Swaps in a minibinder against a Dokdonella nuclear transport factor 2 family protein

An arginine on a target helix marked one end of the site, followed by a nonpolar stretch of methionine, leucine and alanines. The target was a nuclear transport factor 2 family protein from Dokdonella sp., and the binder had 85 residues. All structures and binding effects were predicted by computer, with none measured.

Target sequence: MVSRAGRRRADKAAWRRWGWMLGAAYLVLVLASCQRSSDEEQLLQAVDAMEVAIEAGETGDFMQHLAEDFTANDGELDRTGMQRLLMAQALANTHIGVVRTGTDIQVTDQRANVQITLLVEGGSGRWLPERGSSFEISSGWRLRDGEWKCVNAQWERQL

Starting binder: QALFAALLDDEDDEDDFDDMLYYAYSLYKRRKALAALIADGDDEELLELLDRLDEKIEEILEIVREYFEENGLFDQFEFFFPDDQ

Predicted starting complex, target first:
Amino acid sequence: MVSRAGRRRADKAAWRRWGWMLGAAYLVLVLASCQRSSDEEQLLQAVDAMEVAIEAGETGDFMQHLAEDFTANDGELDRTGMQRLLMAQALANTHIGVVRTGTDIQVTDQRANVQITLLVEGGSGRWLPERGSSFEISSGWRLRDGEWKCVNAQWERQL
Amino acid sequence: QALFAALLDDEDDEDDFDDMLYYAYSLYKRRKALAALIADGDDEELLELLDRLDEKIEEILEIVREYFEENGLFDQFEFFFPDDQ
Repeated sequence: MVSRAGRRRADKAAWRRWGWMLGAAYLVLVLASCQRSSDEEQLLQAVDAMEVAIEAGETGDFMQHLAEDFTANDGELDRTGMQRLLMAQALANTHIGVVRTGTDIQVTDQRANVQITLLVEGGSGRWLPERGSSFEISSGWRLRDGEWKCVNAQWERQL
Repeated sequence: QALFAALLDDEDDEDDFDDMLYYAYSLYKRRKALAALIADGDDEELLELLDRLDEKIEEILEIVREYFEENGLFDQFEFFFPDDQ
């Protein structure tokens, strides 16, 4: 009689423990999945904002996505140099068109790699195959103060 | 030409260049705001202000172009100004 009652109690307790453990594991998996999707969405939003900033000539809006230790092209540009280039670009030409034709994002922990392919339209305001330029931008990002900031970048003209 | 020489006379030319560039950028932003007002109206005085701002910005832009060329930054400059081929 005691063994029968004890077995039934053990079975009930075991099922509640397994149910709780399975529920907790499922919740952890769901949260991890949502976090990963949120990171990619945040990175895409940052890239979109930076593109809008370049086309609008809003240098400050672009720069706020860069880390304070940002460098580009193997250290040939620092954060100040990037700001100089963006201000000079805004002064020189208000009709730059930028079309992002490819984006690849790989998030690993609190770091990410973002590769972007851009098609840049010259000052005429028209897209011509012979006049358009294509660039590949590789960038490294770090989660900082709850926001993704670009720490490094390198770009190459493809044609 | 006197403005260009005055901006490059002292030993902290990089700071003077940054001050000039920031000033020109502030004129650029003011020009954008002015252009938006003209799109909503036909004020002749605003059109004249726009023309004067454009002339001032163009003067400073030539100095900026020379700075980039002299400091070997032209490849970065061409990336942002594809019409200067």

Initially, the binder's Glu14 and Asp18 formed salt bridges with that arginine, Arg84, and its second and third helices covered the target's Met87, Ala88 and Leu91. Its fourth helix reached the target's Phe135 and Trp155. Each variant was built on, and compared with, the best design so far, called the parent.

Histidine in place of Glu14, isoleucine in place of Leu21, phenylalanine in place of Tyr25 and glutamine in place of Phe77 were together a large predicted loss for binding. No reliable complex emerged. The swaps removed an acid paired with the target's Arg84 and the tyrosine hydroxyl, the likely hydrogen-bond partner of the target's backbone at Gly57 and Thr59.

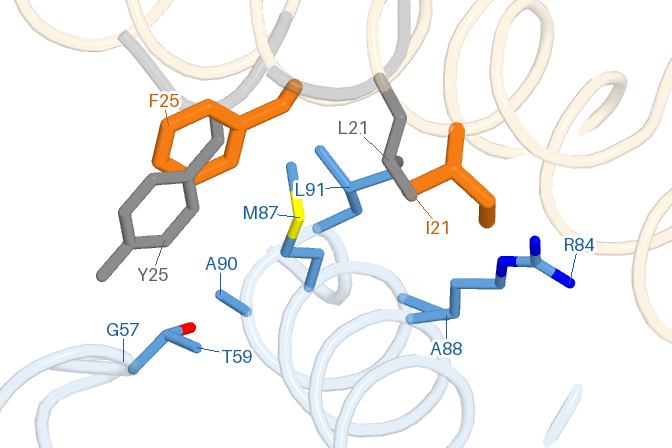
Phenylalanine at 25 and isoleucine at 21 near the target's Gly57, Thr59 and Met87, with old side chains gray, new ones orange and target residues blue. The close-ups each come from a single predicted structure, whose polar contacts are dashed; the discussion ignores those that don't recur across predictions.

With aspartate in place of Glu14 and proline in place of Lys32, the predicted verdict was impairment. The binder's placement became uncertain. Lys32 had bonded to the target's Ala56 backbone and Glu58; proline can supply neither side-chain interaction and tends to break helices.

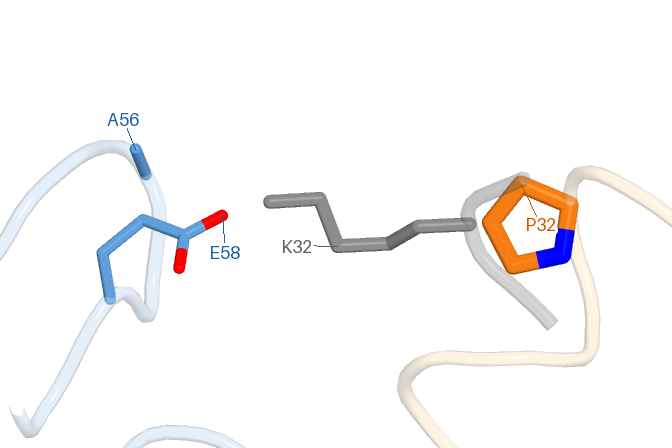
Proline in place of Lys32, with the target's Ala56 and Glu58.

According to the prediction, the variant with glycine in place of Ala24 and phenylalanine in place of Pro82 bound better than the parent. Gly24 only grazed the target's Leu91, where alanine had packed, while the new loop phenylalanine brushed the target's Arg131, Ser133 and Arg157. The binder shifted, and these light contacts did not explain the gain. This variant became the parent.

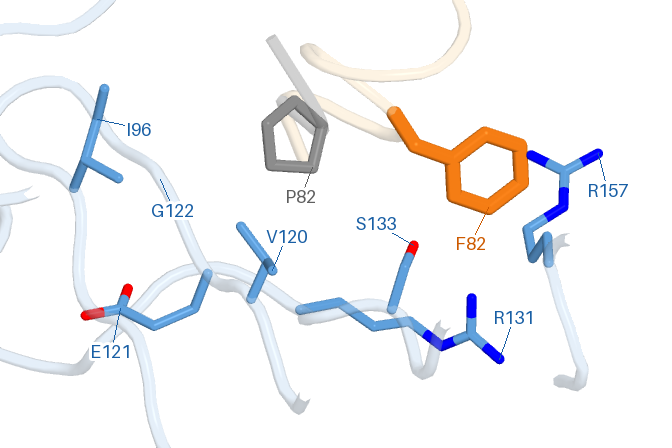
Phenylalanine in place of Pro82, with the target's Arg131, Ser133 and Arg157.

Applied to the new parent, leucine in place of Tyr28, methionine in place of both Ile57 and Phe68, and serine in place of Asp84 disfavored modelled binding. Position 28 lost the target's Gly57, and position 68, which had covered the target's Arg84, Leu85 and Ala88, barely reached Ala88. The broad rings probably covered this surface better than their replacements.

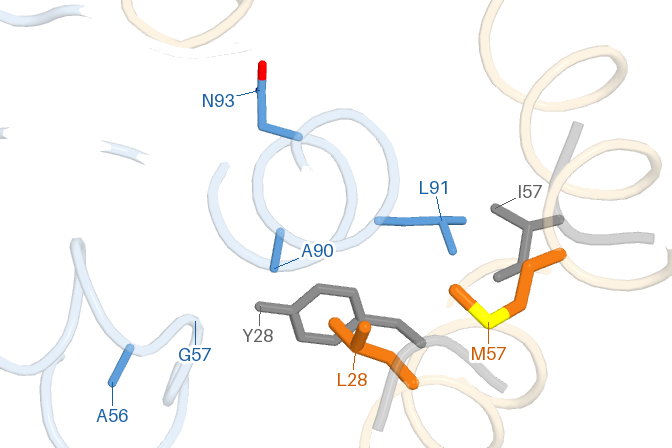
Leucine at 28 and methionine at 57, with the target's Gly57, Ala90 and Leu91.

Leucine in place of Phe17 with glutamate in place of Arg31 was predicted to reduce affinity. Position 17 remained marginal, but position 31 stopped packing on the target's Thr94, and the binder's Phe79 left the target's Trp155. Contacts gained elsewhere apparently did not compensate.

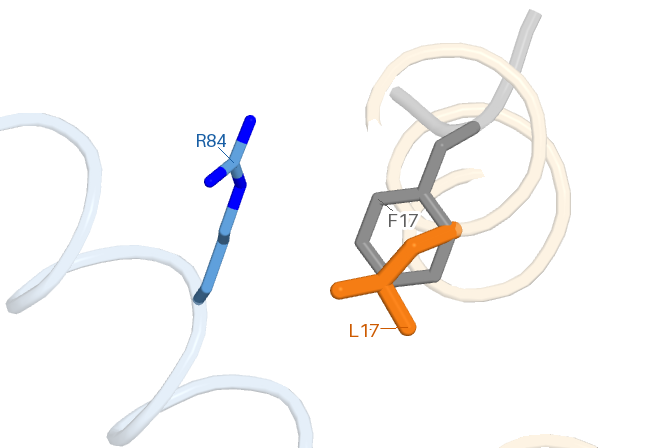
Leucine in place of Phe17, with the target's Arg84.

Once threonine stood in place of Tyr25, isoleucine in place of Leu61, valine in place of Phe81 and phenylalanine in place of Asp84, the design became a far weaker binder in the model. Threonine kept the target's Met87 but lost the backbone hydrogen bonds, presumably being too short. The binder shifted, and its Tyr28 and Lys29 lost their contacts too.

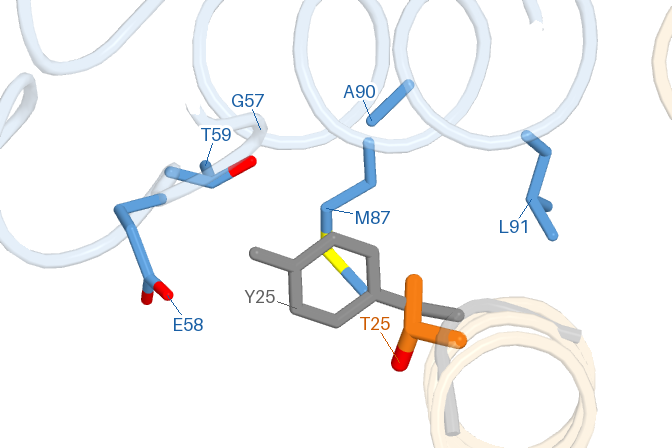
Threonine in place of Tyr25, with the target's Gly57, Thr59 and Met87.

Leucine in place of Gly24, phenylalanine in place of Leu61, aspartate in place of Phe68 and tyrosine in place of Phe80 were a large computed loss. No dependable pose was found. Positions 24 and 61 both faced the target's Leu91, so added bulk may have crowded it, while aspartate put a charge where a ring had packed.

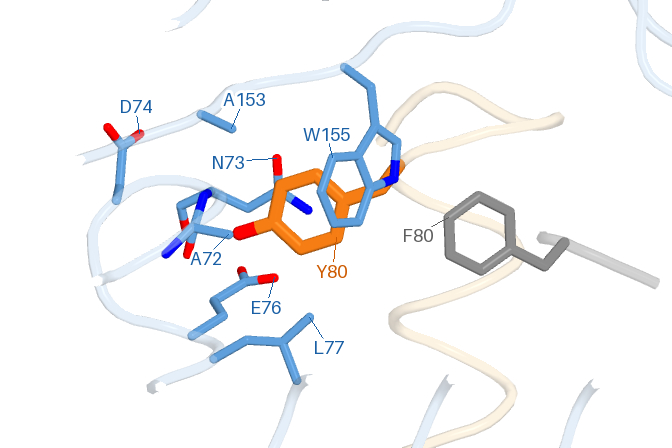
Tyrosine in place of Phe80, laid onto the parent's pose, with the target's Leu77 and Trp155.

For lysine in place of Arg31, arginine in place of Lys32, proline in place of Phe68 and asparagine in place of Phe79, the modelled verdict was impairment. Arg32 added a salt bridge to the target's Glu58, but Pro68 made no lasting contact and Asn79 lost the target's Phe135 and Trp155. The shifted binder also gave up its Glu14 salt bridge.

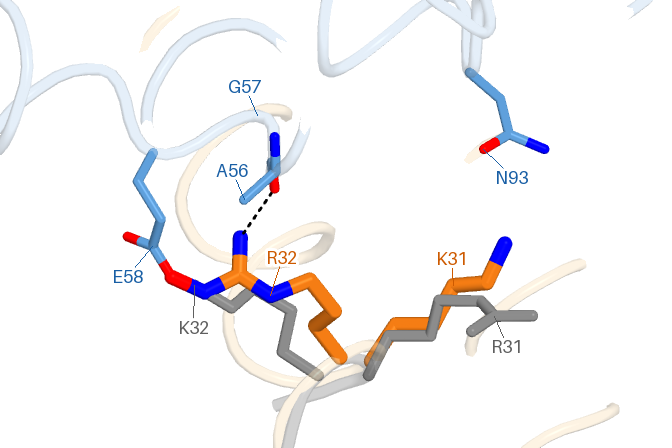
Arginine at 32 and lysine at 31, with the parent laid onto the new pose, near the target's Ala56, Glu58 and Asn93.

The variant with tryptophan in place of both Asp18 and Asp83, serine in place of Tyr25 and tyrosine in place of Ile60 was predicted to bind far worse than the parent. It had no trustworthy placement. Losing both an acid at the target's Arg84 and the Tyr25 ring was a plausible cause.

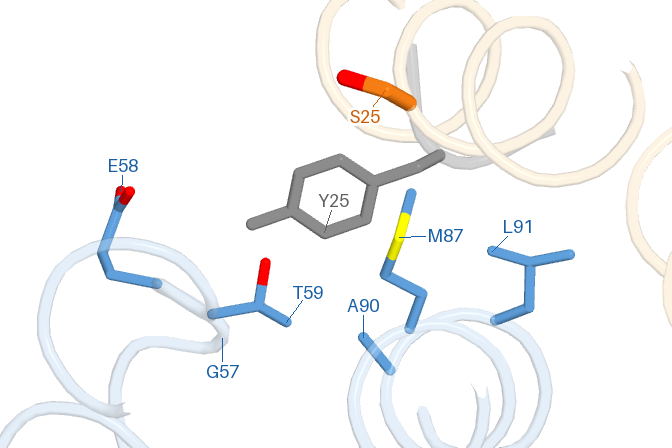
Serine in place of Tyr25, laid onto the parent's pose, with the target's Gly57, Thr59 and Met87.

Glutamine in place of Leu21 with arginine in place of Asp84 disfavored predicted binding. Glutamine still packed on the target's Arg84 and Met87 and added a hydrogen bond to the Arg84 backbone, while the new arginine found no steady partner. Burying a polar amide may have cost more than the bond returned.

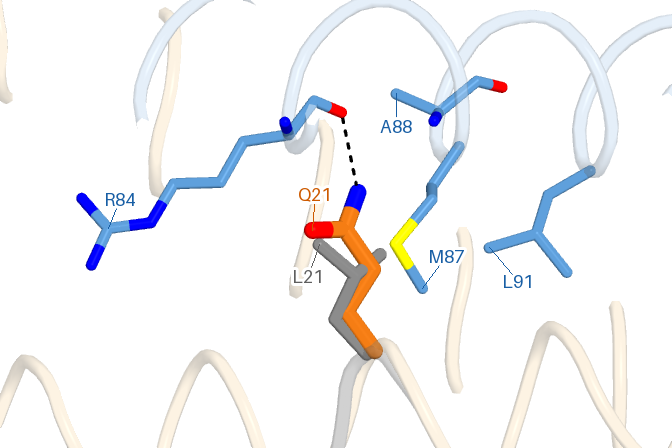
Glutamine in place of Leu21, with the target's Arg84 and Met87.

Glutamine in place of Asp18, leucine in place of Lys32, isoleucine in place of Phe81 and lysine in place of Asp84 sharply reduced computed affinity. The salt bridge from position 18 to the target's Arg84 gave way to a neutral hydrogen bond, and Leu32 lost the target's Ala56. New loop contacts with the target's Gln89 and Ala92 seemingly fell short of replacing them.

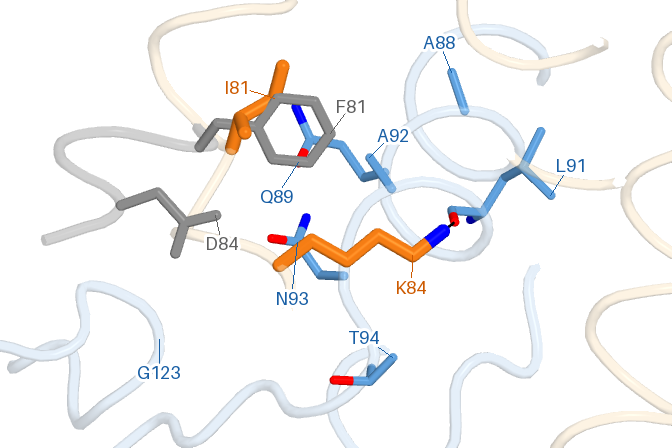
Isoleucine at 81 and lysine at 84, with the target's Gln89 and Ala92.

With glutamine in place of both Arg31 and Phe79, asparagine in place of Phe81 and alanine in place of Asp84, the design became a tighter binder in the prediction. Gln79 kept the packing on the target's Phe135 and hydrogen-bonded to Trp155, which the shorter asparagine had not done. Alanine removed a negative charge near the target's Glu130. Either could have helped, although position 81 lost its packing and position 31 loosened. All four swaps were carried forward.

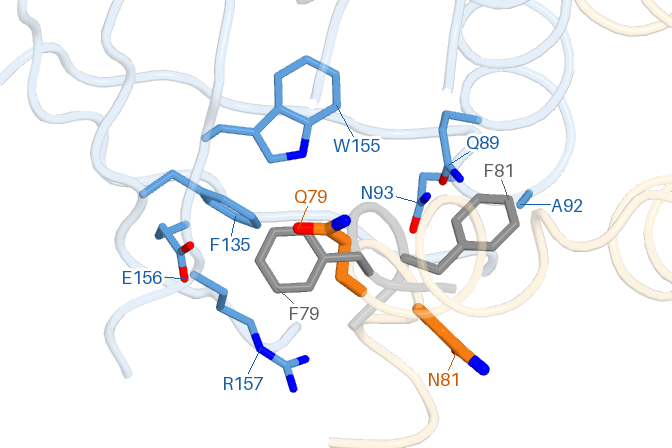
Glutamine at 79 and asparagine at 81, with the target's Gln89, Phe135 and Trp155.

Tyrosine in place of Phe17 with asparagine in place of Leu61 was a large predicted loss. Tyr17 gave up only a faint contact. Leu61 had packed on the target's Leu91 and Ala92; asparagine lost Ala92 and, despite bonding to the Leu91 backbone, probably suited this greasy patch poorly.

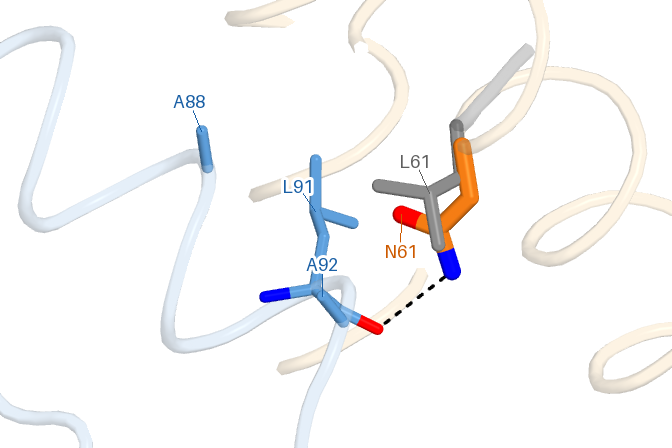
Asparagine in place of Leu61, with the target's Leu91 and Ala92.

For arginine in place of Gly24, valine in place of Lys29, alanine in place of Leu50 and tyrosine in place of Phe77, the computed verdict was severe impairment. The complex could not be modelled reliably. Arginine may have been too bulky beside the target's Leu91, and valine could not keep the salt bridge to the target's Glu58.

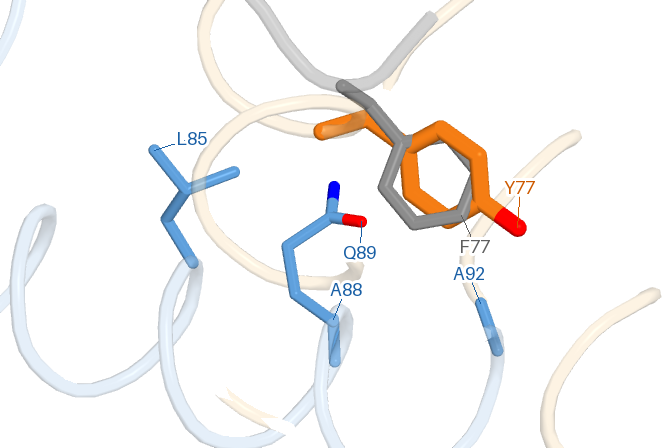
Tyrosine in place of Phe77, laid onto the parent's pose, with the target's Ala88 and Gln89.

According to the prediction, the variant with arginine in place of Gln31 and tryptophan in place of Tyr67 bound better than the parent. The restored arginine packed on the target's Thr94, despite the like charge of the target's Arg126 nearby. Tryptophan lost tyrosine's hydrogen bond to the target's Arg84 but still packed there, and large aromatic rings generally pair well with arginine. The binder's Lys32 also regained the target's Glu58. Both swaps were kept.

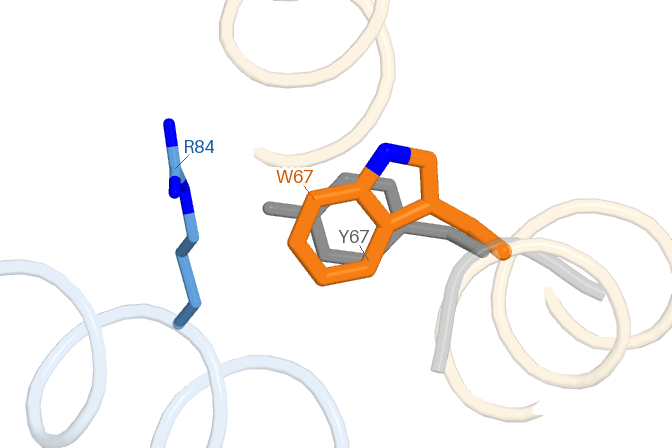
Tryptophan in place of Tyr67, with the target's Arg84.

Applied to this parent, valine in place of Phe77 and tyrosine in place of Phe80 strongly disfavored modelled binding. The phenylalanines had packed on the target's Ala88, Gln89 and Phe135, whereas their replacements made only glancing contacts. The binder shifted and its Phe82 left the target's Glu121 and Gly132, suggesting that the pair had positioned the following loop.

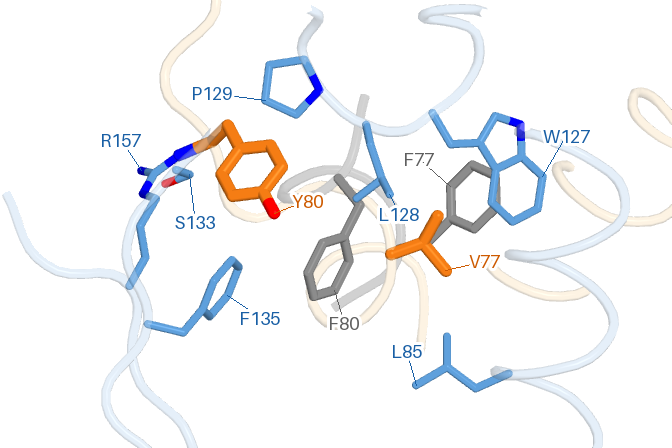
Valine at 77 and tyrosine at 80, with the parent laid onto the new pose, near the target's Leu85, Leu128 and Phe135.

Lysine in place of Arg31, methionine in place of both Leu47 and Leu61, and leucine in place of Phe68 lowered predicted affinity. Lys31 added a hydrogen bond to the target's Thr94, and Met61 kept leucine's contacts. Leu68, however, lost the ring's packing on the target's helix, the likeliest cost.

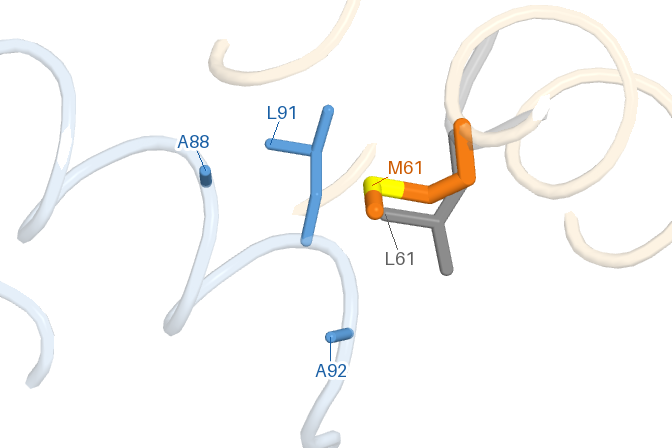
Methionine in place of Leu61, with the target's Leu91 and Ala92.

Once isoleucine stood in place of Leu21 and serine in place of Tyr28, the design became a much weaker binder in the model. Isoleucine retained the target's Arg84 and Met87. Serine met the target's Leu91 instead of Gly57 and Ala90, and the binder's Lys32 lost its bonds, so the ring may have steadied that end of the helix.

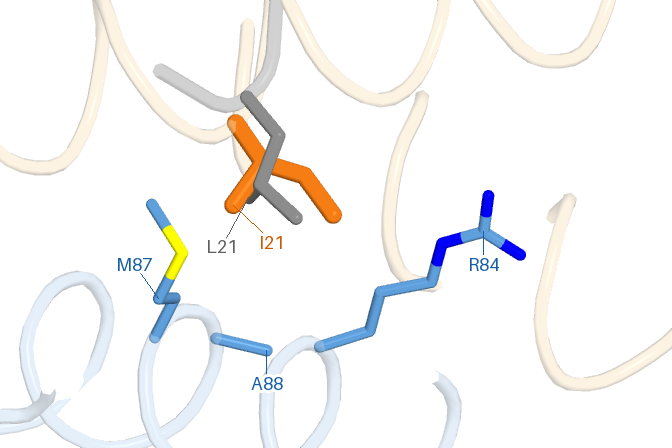
Isoleucine in place of Leu21, with the target's Arg84 and Met87.

The best design overall was the one that introduced Trp67. It also differed from the start at Gly24, Gln79, Asn81, Phe82 and Ala84. Its interface was modelled with confidence, and it was predicted to bind far better than the starting binder.

Final binder: QALFAALLDDEDDEDDFDDMLYYGYSLYKRRKALAALIADGDDEELLELLDRLDEKIEEILEIVREWFEENGLFDQFEQFNFDAQ

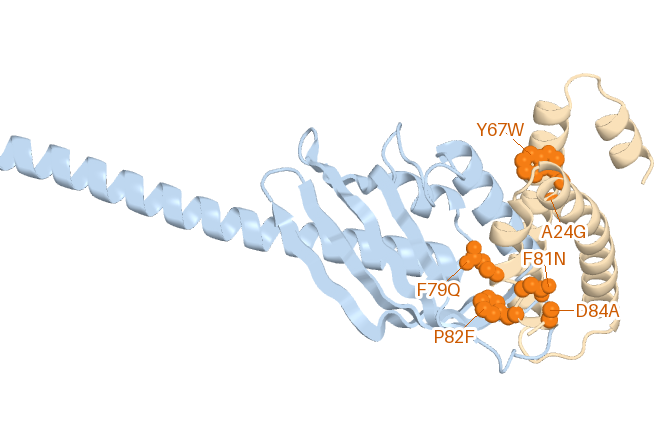
The final complex, with the target pale blue, the binder pale orange and side chains that differ from the start as orange spheres.

Swaps always came in groups, so preferences at single positions remained inferences. The predictions favored surrounding the target's Arg84 with acids at binder positions 14 and 18 and aromatic rings at 67 and 68. They favored leucines at 21 and 61 on the target's nonpolar helix face, with little bulk at 24. Around the target's Ala56 to Thr59, they favored tyrosines at 25 and 28 and lysines at 29 and 32. Further along, they favored phenylalanines at 77 and 80 against the target's Gln89, glutamine at 79 beside its Trp155, and phenylalanine at 82, which ended up on its Val120 to Gly122 strand. The changes to avoid were shrinking or replacing the rings at 25, 28, 68, 77 and 80, removing the salt bridges, and making either leucine polar, even in exchange for a hydrogen bond.